# Editing a nanobody against a PqqD family protein

The target is a PqqD family protein from Actinomycetota.

Target sequence: MRASSAYEIKHVRGGVAPALLADPSRVDQVEVLELESGEVVLLWDLGAADARRVVRALREELLTLEAEQFIARCRALDAQLAGGAGGLR

Starting nanobody, numbered sequentially along the chain: AVQLQASGGGFVQPGGSLRLSCAASGFTVSDYNMGWFRQAPGKEREFVSAIRVYGGNTYYADSVKGRFTISRDNSKNTVYLQMNSLRAEDTATYYCAATESGGGFLRDAPYWGQGTQVTVSS

A model of the two together, with the target as the first chain:
Amino acid sequence: MRASSAYEIKHVRGGVAPALLADPSRVDQVEVLELESGEVVLLWDLGAADARRVVRALREELLTLEAEQFIARCRALDAQLAGGAGGLR
Amino acid sequence: AVQLQASGGGFVQPGGSLRLSCAASGFTVSDYNMGWFRQAPGKEREFVSAIRVYGGNTYYADSVKGRFTISRDNSKNTVYLQMNSLRAEDTATYYCAATESGGGFLRDAPYWGQGTQVTVSS
Repeated sequence: MRASSAYEIKHVRGGVAPALLADPSRVDQVEVLELESGEVVLLWDLGAADARRVVRALREELLTLEAEQFIARCRALDAQLAGGAGGLR
Repeated sequence: AVQLQASGGGFVQPGGSLRLSCAASGFTVSDYNMGWFRQAPGKEREFVSAIRVYGGNTYYADSVKGRFTISRDNSKNTVYLQMNSLRAEDTATYYCAATESGGGFLRDAPYWGQGTQVTVSS
């Protein structure tokens, strides 16, 4: 089964910033939803730059991977985001 | 120490309502992604609902959408699951779970409450 038939990626841009300044502290929400059940399987809260990079990569892979491979990729990314010891738990 | 205490389960007739509570200690519920899962005997643990740290967005399994509502009361450091129009297939032990604001796979959350039993029967 192709990943795009099993999962959906959502990227919700966060942000409260002074109107005249860039907001490097913006926290974006990245989510992976399982289409068959409606389950939100993955919930990331990431800085905007990390969110953009992750979403771009995963959307490309959603189109090219099988469902099982896509989830394995998401787990690998989750470990990398947590690799700074105090990252994601 | 982080602790979650789930409560509010009980016996109810089909079509009835219950409100489950998940009281947190050792952390502030608004800083965590919170969720509810359930498990009936002999079955795998099933996702029910979640509420996000940022934005307060809510999520529901298709099997409960429209009948269950998750909410958060920061003044009581508690997350609720309002369950309406209950059905026999909703019978299960319900567990609340929490993961840090960084997130991750919700099923792999590091913090889980003890279960509270919900039984829906005539």

The structures and binding effects below are computed, so treat them as plausible estimates, none of them measured.

## CDR2 and CDR3 along the target's strands and helix

What does p.Tyr54Asn + p.Asp108Phe do to the starting design? It is predicted to weaken binding greatly. In CDR2, the binder's Tyr54 rests against target Val27, Gln29 and Asp45, and its backbone hydrogen-bonds to Gln29. In CDR3, Asp108 forms a salt bridge with target Arg75. The mutant gives up both that ring and that charge and has no reliable pose, so either edit could be responsible. The starting design remains the parent sequence, the one on which further edits are made.

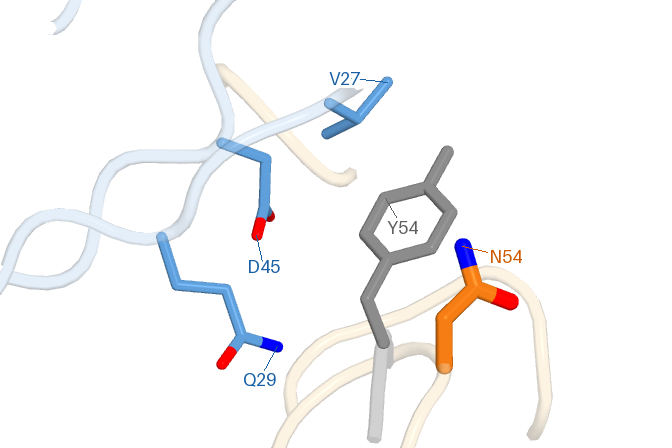
The p.Tyr54Asn edit laid onto the parent's pose, with the old side chain gray, the new one orange, and target Val27, Gln29 and Asp45 blue. Here and below, any dashes link polar atoms that lie close in one sampled model; a bond that most other predictions lack is treated as absent in the text.

How does p.Phe105Ala fare? The predicted loss is large. The binder's Phe105 lies against target Leu42 on a strand and Cys74, Arg75 and Asp78 on a helix. Alanine keeps only a methyl group, but the mutant cannot be placed with confidence, leaving it unclear whether lost packing is the cause.

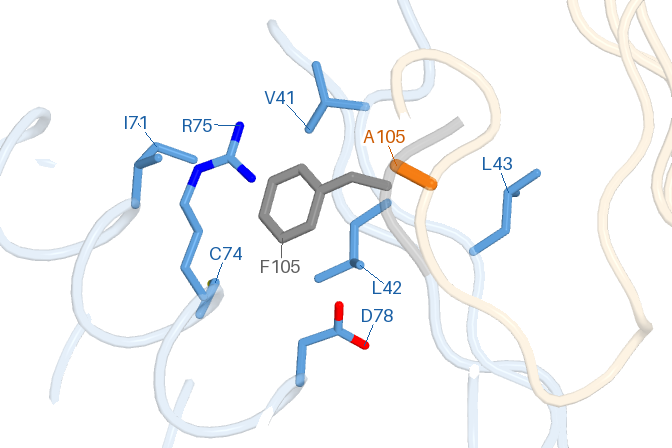
The p.Phe105Ala edit on the parent's pose, beside target Leu42, Cys74, Arg75 and Asp78.

What about p.Pro110Asp? The modelled interface deteriorates sharply. The binder's Pro110 has no steady contact with the target, so contacts do not explain why the pose becomes uncertain. Proline restricts the backbone and may help shape CDR3.

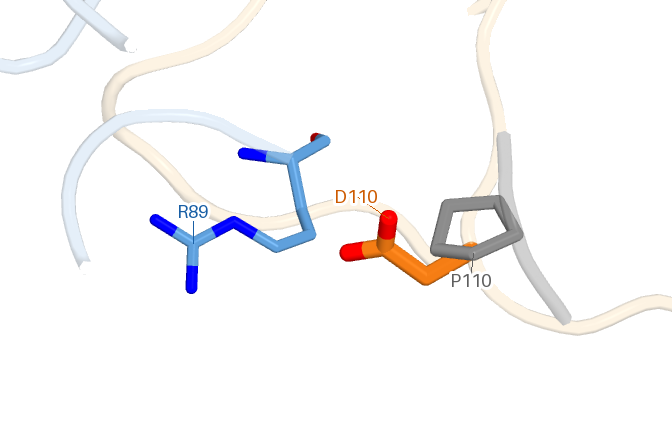
The p.Pro110Asp edit on the parent's pose, with target Arg89.

What happens with p.Phe105Trp? It is predicted to be very harmful. Phenylalanine fits between target Leu42 and the helix, whereas the tryptophan mutant finds no convincing position on the target. The larger ring system may be too bulky for that space.

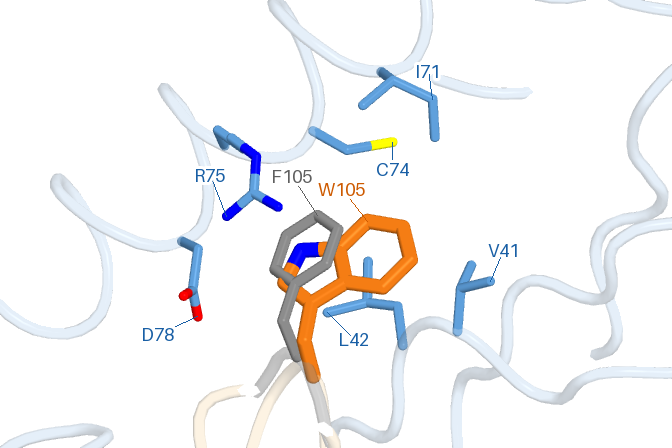
The p.Phe105Trp edit overlaid on the parent's pose, near target Leu42, Ile71, Cys74 and Arg75.

Does p.Glu100Asp make a difference? Yes, it brings a large predicted loss. This CDR3 edit keeps the negative charge and shortens the side chain by one carbon, yet no dependable pose emerges. The binder's Glu100 makes no consistent target contact in the parent sequence, so the contacts offer no explanation.

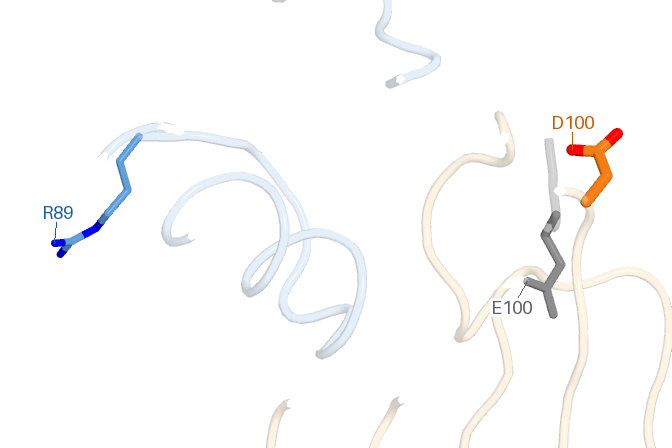
The p.Glu100Asp edit, shown with target Arg89.

Where does p.Gly102Arg + p.Phe105His lead? Predicted binding is far weaker. The binder's Gly102 shares a backbone hydrogen bond with target Asp45, while Phe105 meets the target's helix. The edits put a long, charged side chain at the first site and a smaller, more polar ring at the second. The resulting pose is uncertain, and their effects cannot be separated.

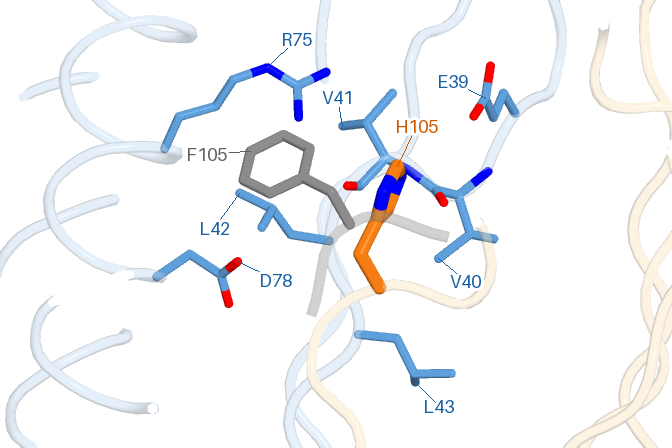
The p.Phe105His edit among target Val41, Leu42, Arg75 and Asp78.

And p.Phe105Ser? This one is predicted to be harmless, about level with the parent sequence. Serine only grazes target Val41, Leu42 and Asp78, giving up the ring's close packing. An aromatic residue is therefore not essential in the model, though the contacts do not reveal why serine is tolerated when alanine is not. The parent sequence keeps Phe105.

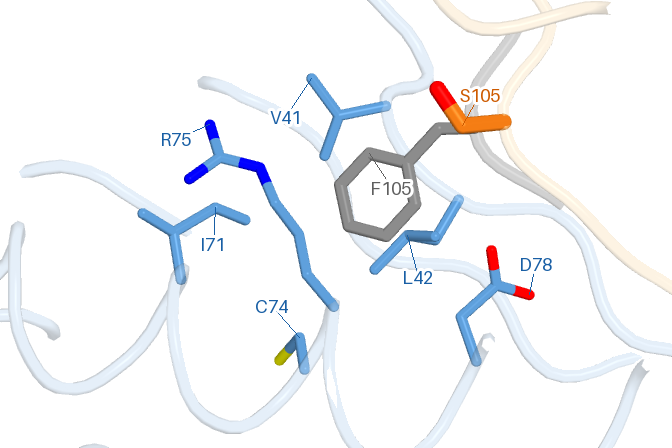
The p.Phe105Ser edit with target Val41, Leu42, Cys74 and Asp78.

## The loops around target Leu43 and Asp45

What is the effect of p.Asn33Ser? The modelled interface improves. In CDR1, the binder's Asn33 sits against target Leu43, which the smaller serine only brushes. Elsewhere, binder Tyr59 gains a hydrogen bond to target Lys10. Removing a polar amide from beside a hydrophobic leucine may let the surfaces settle together more comfortably. This mutant becomes the parent sequence.

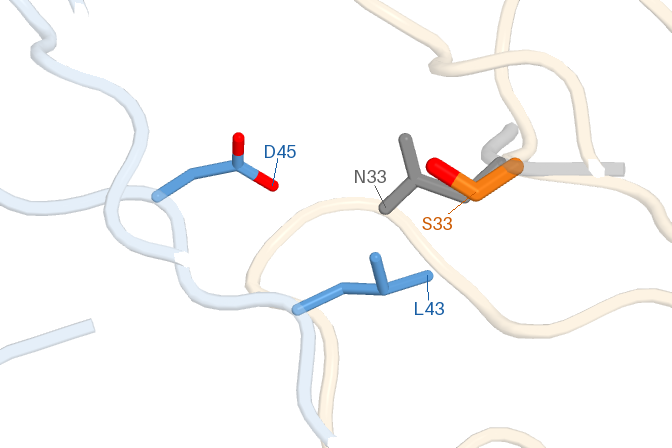
The p.Asn33Ser edit beside target Leu43 and Asp45.

How does the new parent sequence respond to p.Gly104Trp? It suffers a large predicted loss. The binder's Gly104 forms a backbone hydrogen bond with target Leu43, in a stretch of CDR3 that runs along the target's strand. The mutant has no trustworthy pose, plausibly because such close backbone pairing leaves little room for tryptophan.

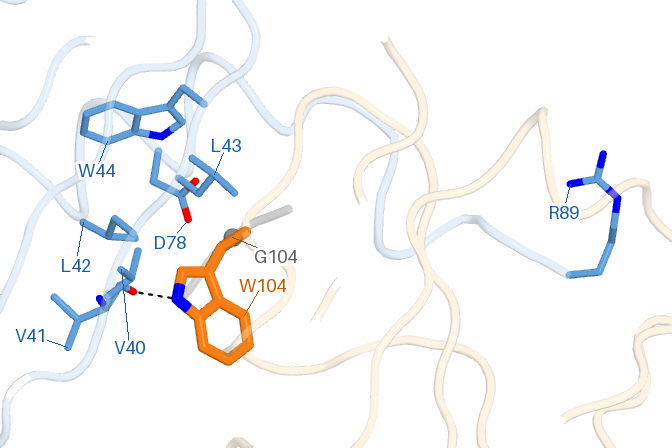
The p.Gly104Trp edit with target Leu42, Leu43, Trp44 and Asp78.

What comes of p.Phe105Trp + p.Asp108Phe? The pair is predicted to weaken binding severely. Both binder positions normally meet target Arg75, and phenylalanine cannot replace the salt bridge made by Asp108. The model finds no reliable arrangement. Since tryptophan alone is already very harmful in the starting design's prediction, this says little about position 108.

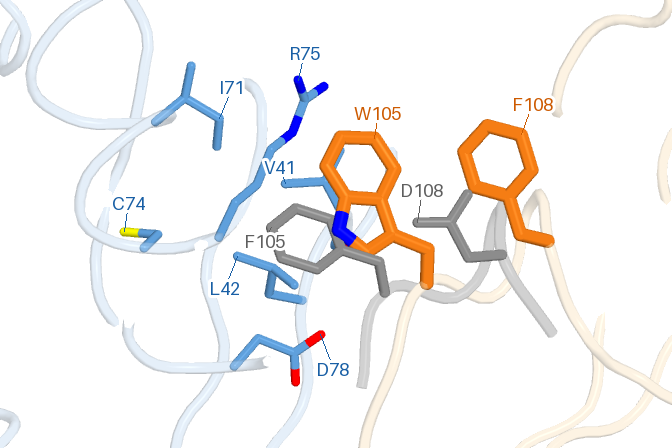
The p.Phe105Trp + p.Asp108Phe edits near target Leu42, Cys74, Arg75 and Asp78.

How about p.Ser101Ala + p.Gly103Ser? The modelled interface deteriorates badly. Binder residue 101 skims target Asp45 before and after. The backbone of binder Gly103 hydrogen-bonds to target Arg89, but serine there makes only glancing contact with target Leu43, Trp44 and Asp78. The hydrogen bonds from binder Gly102 to target Asp45 and binder Tyr59 to target Lys10 also disappear. The loop may need glycine's flexibility at 103, although neither edit is tested alone.

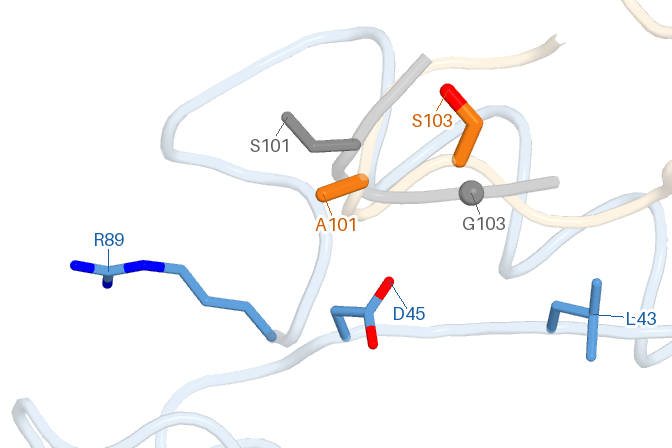
The p.Ser101Ala + p.Gly103Ser edits with target Leu43, Asp45 and Arg89.

What does p.Val53Ile + p.Ser101Lys bring? A predicted gain. In CDR2, the binder's Val53 hardly reaches target Asp45, while the longer isoleucine packs against it, and neighbouring Tyr54 picks up packing against target Gln29. In CDR3, residue 101 trades a faint contact with target Asp45 for one with Arg89. Closer CDR2 packing could be the reason, but the credit cannot be divided. Both edits join Ser33 in the parent sequence.

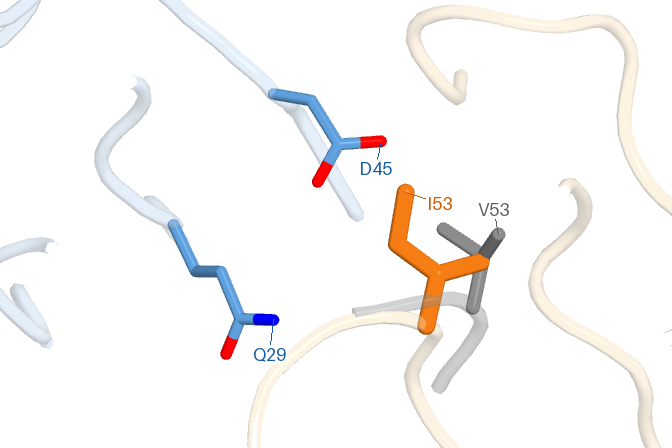
The p.Val53Ile edit beside target Gln29 and Asp45.

What follows from p.Gly102Trp? It is predicted to be harmful. The binder keeps its backbone hydrogen bond with target Asp45, and the new ring lies against target Ala82 and Leu88. However, adjacent binder Gly103 loses its bond to target Arg89. Accommodating the ring may disturb the loop by more than the added packing repays, and Gly102 stays.

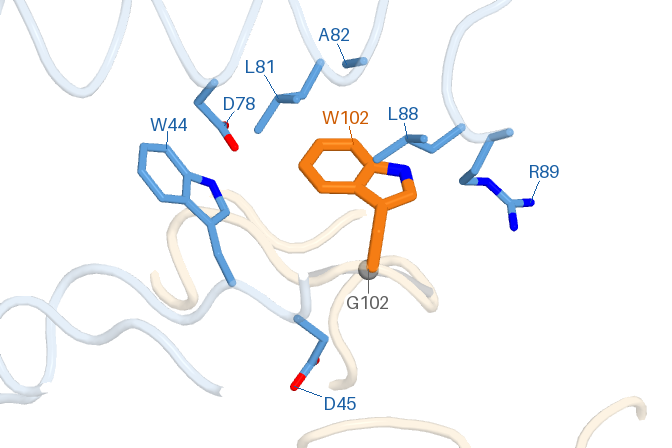
The p.Gly102Trp edit among target Asp45, Ala82, Leu88 and Arg89.

## CDR2 and the face of the target's sheet

How does p.Ala50Ile turn out? It is predicted to strengthen binding. The binder's Ala50 scarcely reaches target Val40, whereas isoleucine packs against both Val40 and Leu43. Binder Ser33 and Thr99 now also press on Leu43, though binder Tyr59 loses its hydrogen bond to target Lys10. The branched hydrocarbon probably fills spare room over this hydrophobic patch. Ile50 is carried into the parent sequence.

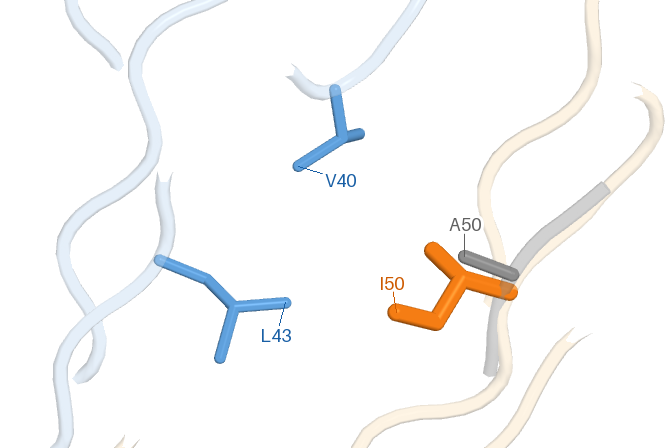
The p.Ala50Ile edit facing target Val40 and Leu43.

What changes with p.Tyr59Ala? The modelled interface deteriorates. The binder's Tyr59 hydrogen-bonds to target Glu31 and lies across Glu31, Leu33 and Val40, while alanine retains just a light touch on Val40. Binder Leu106 gains packing with target Leu42, but binder Thr99 loses its packing with target Leu43. Tyrosine, which is kept, seems suited to this mixed surface, offering a ring to the hydrophobic residues and a hydroxyl to the acid.

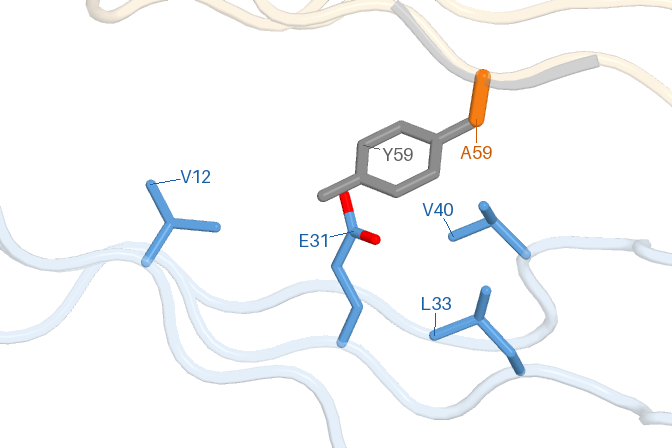
The p.Tyr59Ala edit with target Val12, Glu31, Leu33 and Val40.

Does p.Ile53Arg shift the balance? Predicted binding stays about the same. In the current parent sequence, Ile53 is only loosely in touch with target Gln29 and Asp45. Arginine could in principle pair with that aspartate, but it merely brushes it and forms no salt bridge. The edit is not carried forward.

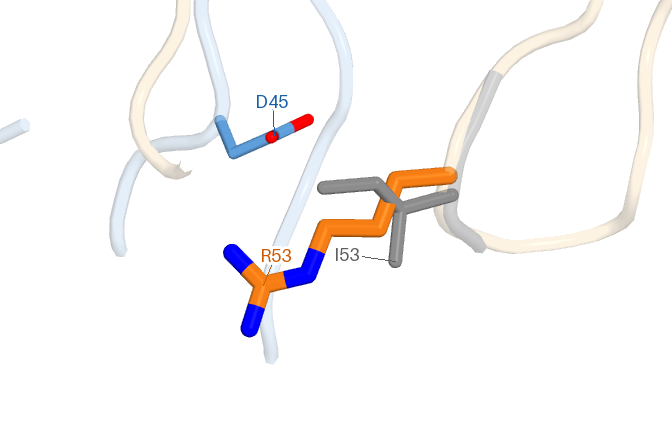
The p.Ile53Arg edit near target Asp45.

## CDR3 and the target's arginines

What is the result of p.Asp108Glu? The modelled interface is essentially unchanged. Either acid on the binder forms a salt bridge with target Arg75, suggesting that the flexible arginine can accommodate the extra length. The parent sequence retains Asp108.

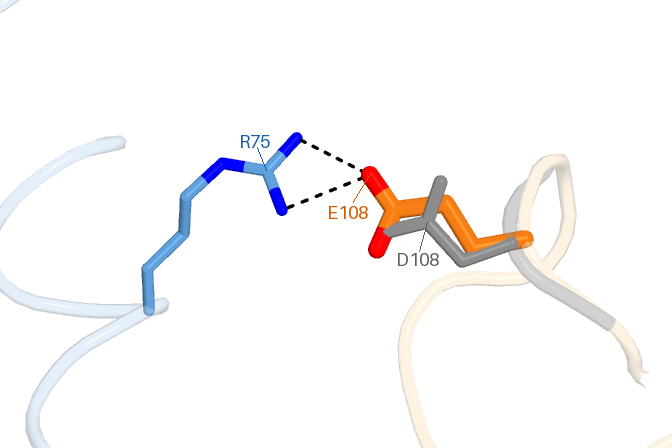
The p.Asp108Glu edit opposite target Arg75.

How does p.Gly103Asp compare with the parent sequence? It is predicted to weaken binding drastically. The binder's Gly103 holds target Arg89 through a backbone hydrogen bond. An acid might seem a natural partner for arginine, but the mutant has no credible pose. As with the earlier mutant carrying serine here, a side chain may crowd the loop or prevent a shape that glycine allows.

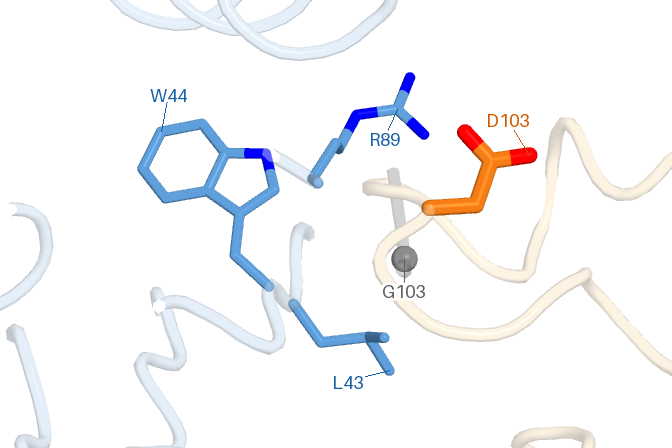
The p.Gly103Asp edit on the parent's pose, with target Leu43, Trp44 and Arg89.

## The whole interface

The best design in the series carries p.Asn33Ser + p.Ala50Ile + p.Val53Ile + p.Ser101Lys. It shows a large predicted gain over the start, and its interface is modelled with confidence.

Its sequence is: AVQLQASGGGFVQPGGSLRLSCAASGFTVSDYSMGWFRQAPGKEREFVSIIRIYGGNTYYADSVKGRFTISRDNSKNTVYLQMNSLRAEDTATYYCAATEKGGGFLRDAPYWGQGTQVTVSS

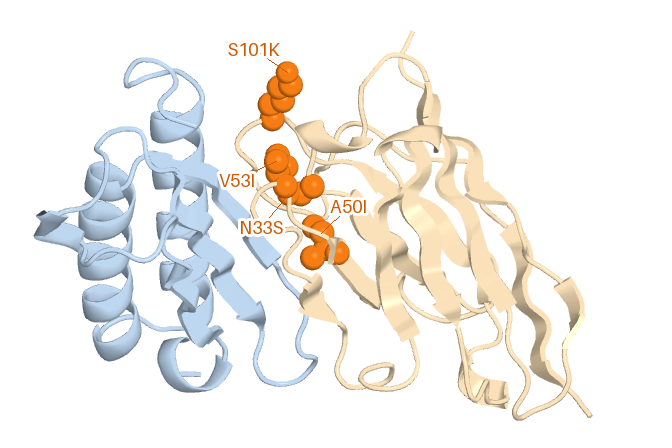
The final complex, with the target pale blue, the binder pale orange and the side chains that differ from the start as orange spheres.

The predictions favor a CDR3 that pairs its backbone with the target's strand. Binder Gly102, Gly104 and Leu106 bond to the backbones of target Asp45, Leu43 and Val41, respectively, while Gly103 reaches target Arg89. Glycine is the favored choice from 102 to 104, since every mutant that alters this stretch brings a predicted loss.

Over target Val40 and Leu43, the model prefers hydrophobic filling from binder Ile50, with a small serine at 33 and framework Phe47 alongside Val40. On the neighbouring polar surface, binder Tyr54 and Tyr59 combine packing with hydrogen bonds. Ile53 and Lys101 are favored as a pair, though position 53 also accepts arginine.

Complementary charges complete the modelled site. Binder Arg52 pairs with target Glu31 and Asp45, and binder Arg107 with target Glu39, although neither is varied here. Binder Glu100 meets target Arg89 in the final design, and either acid at 108 serves target Arg75.

At binder position 105, the predictions accept phenylalanine or serine and disfavor alanine and tryptophan. They also argue against trimming Tyr59 to alanine, and against putting aspartate in place of Glu100 or Pro110, even though neither of those two residues steadily touches the target in the starting design.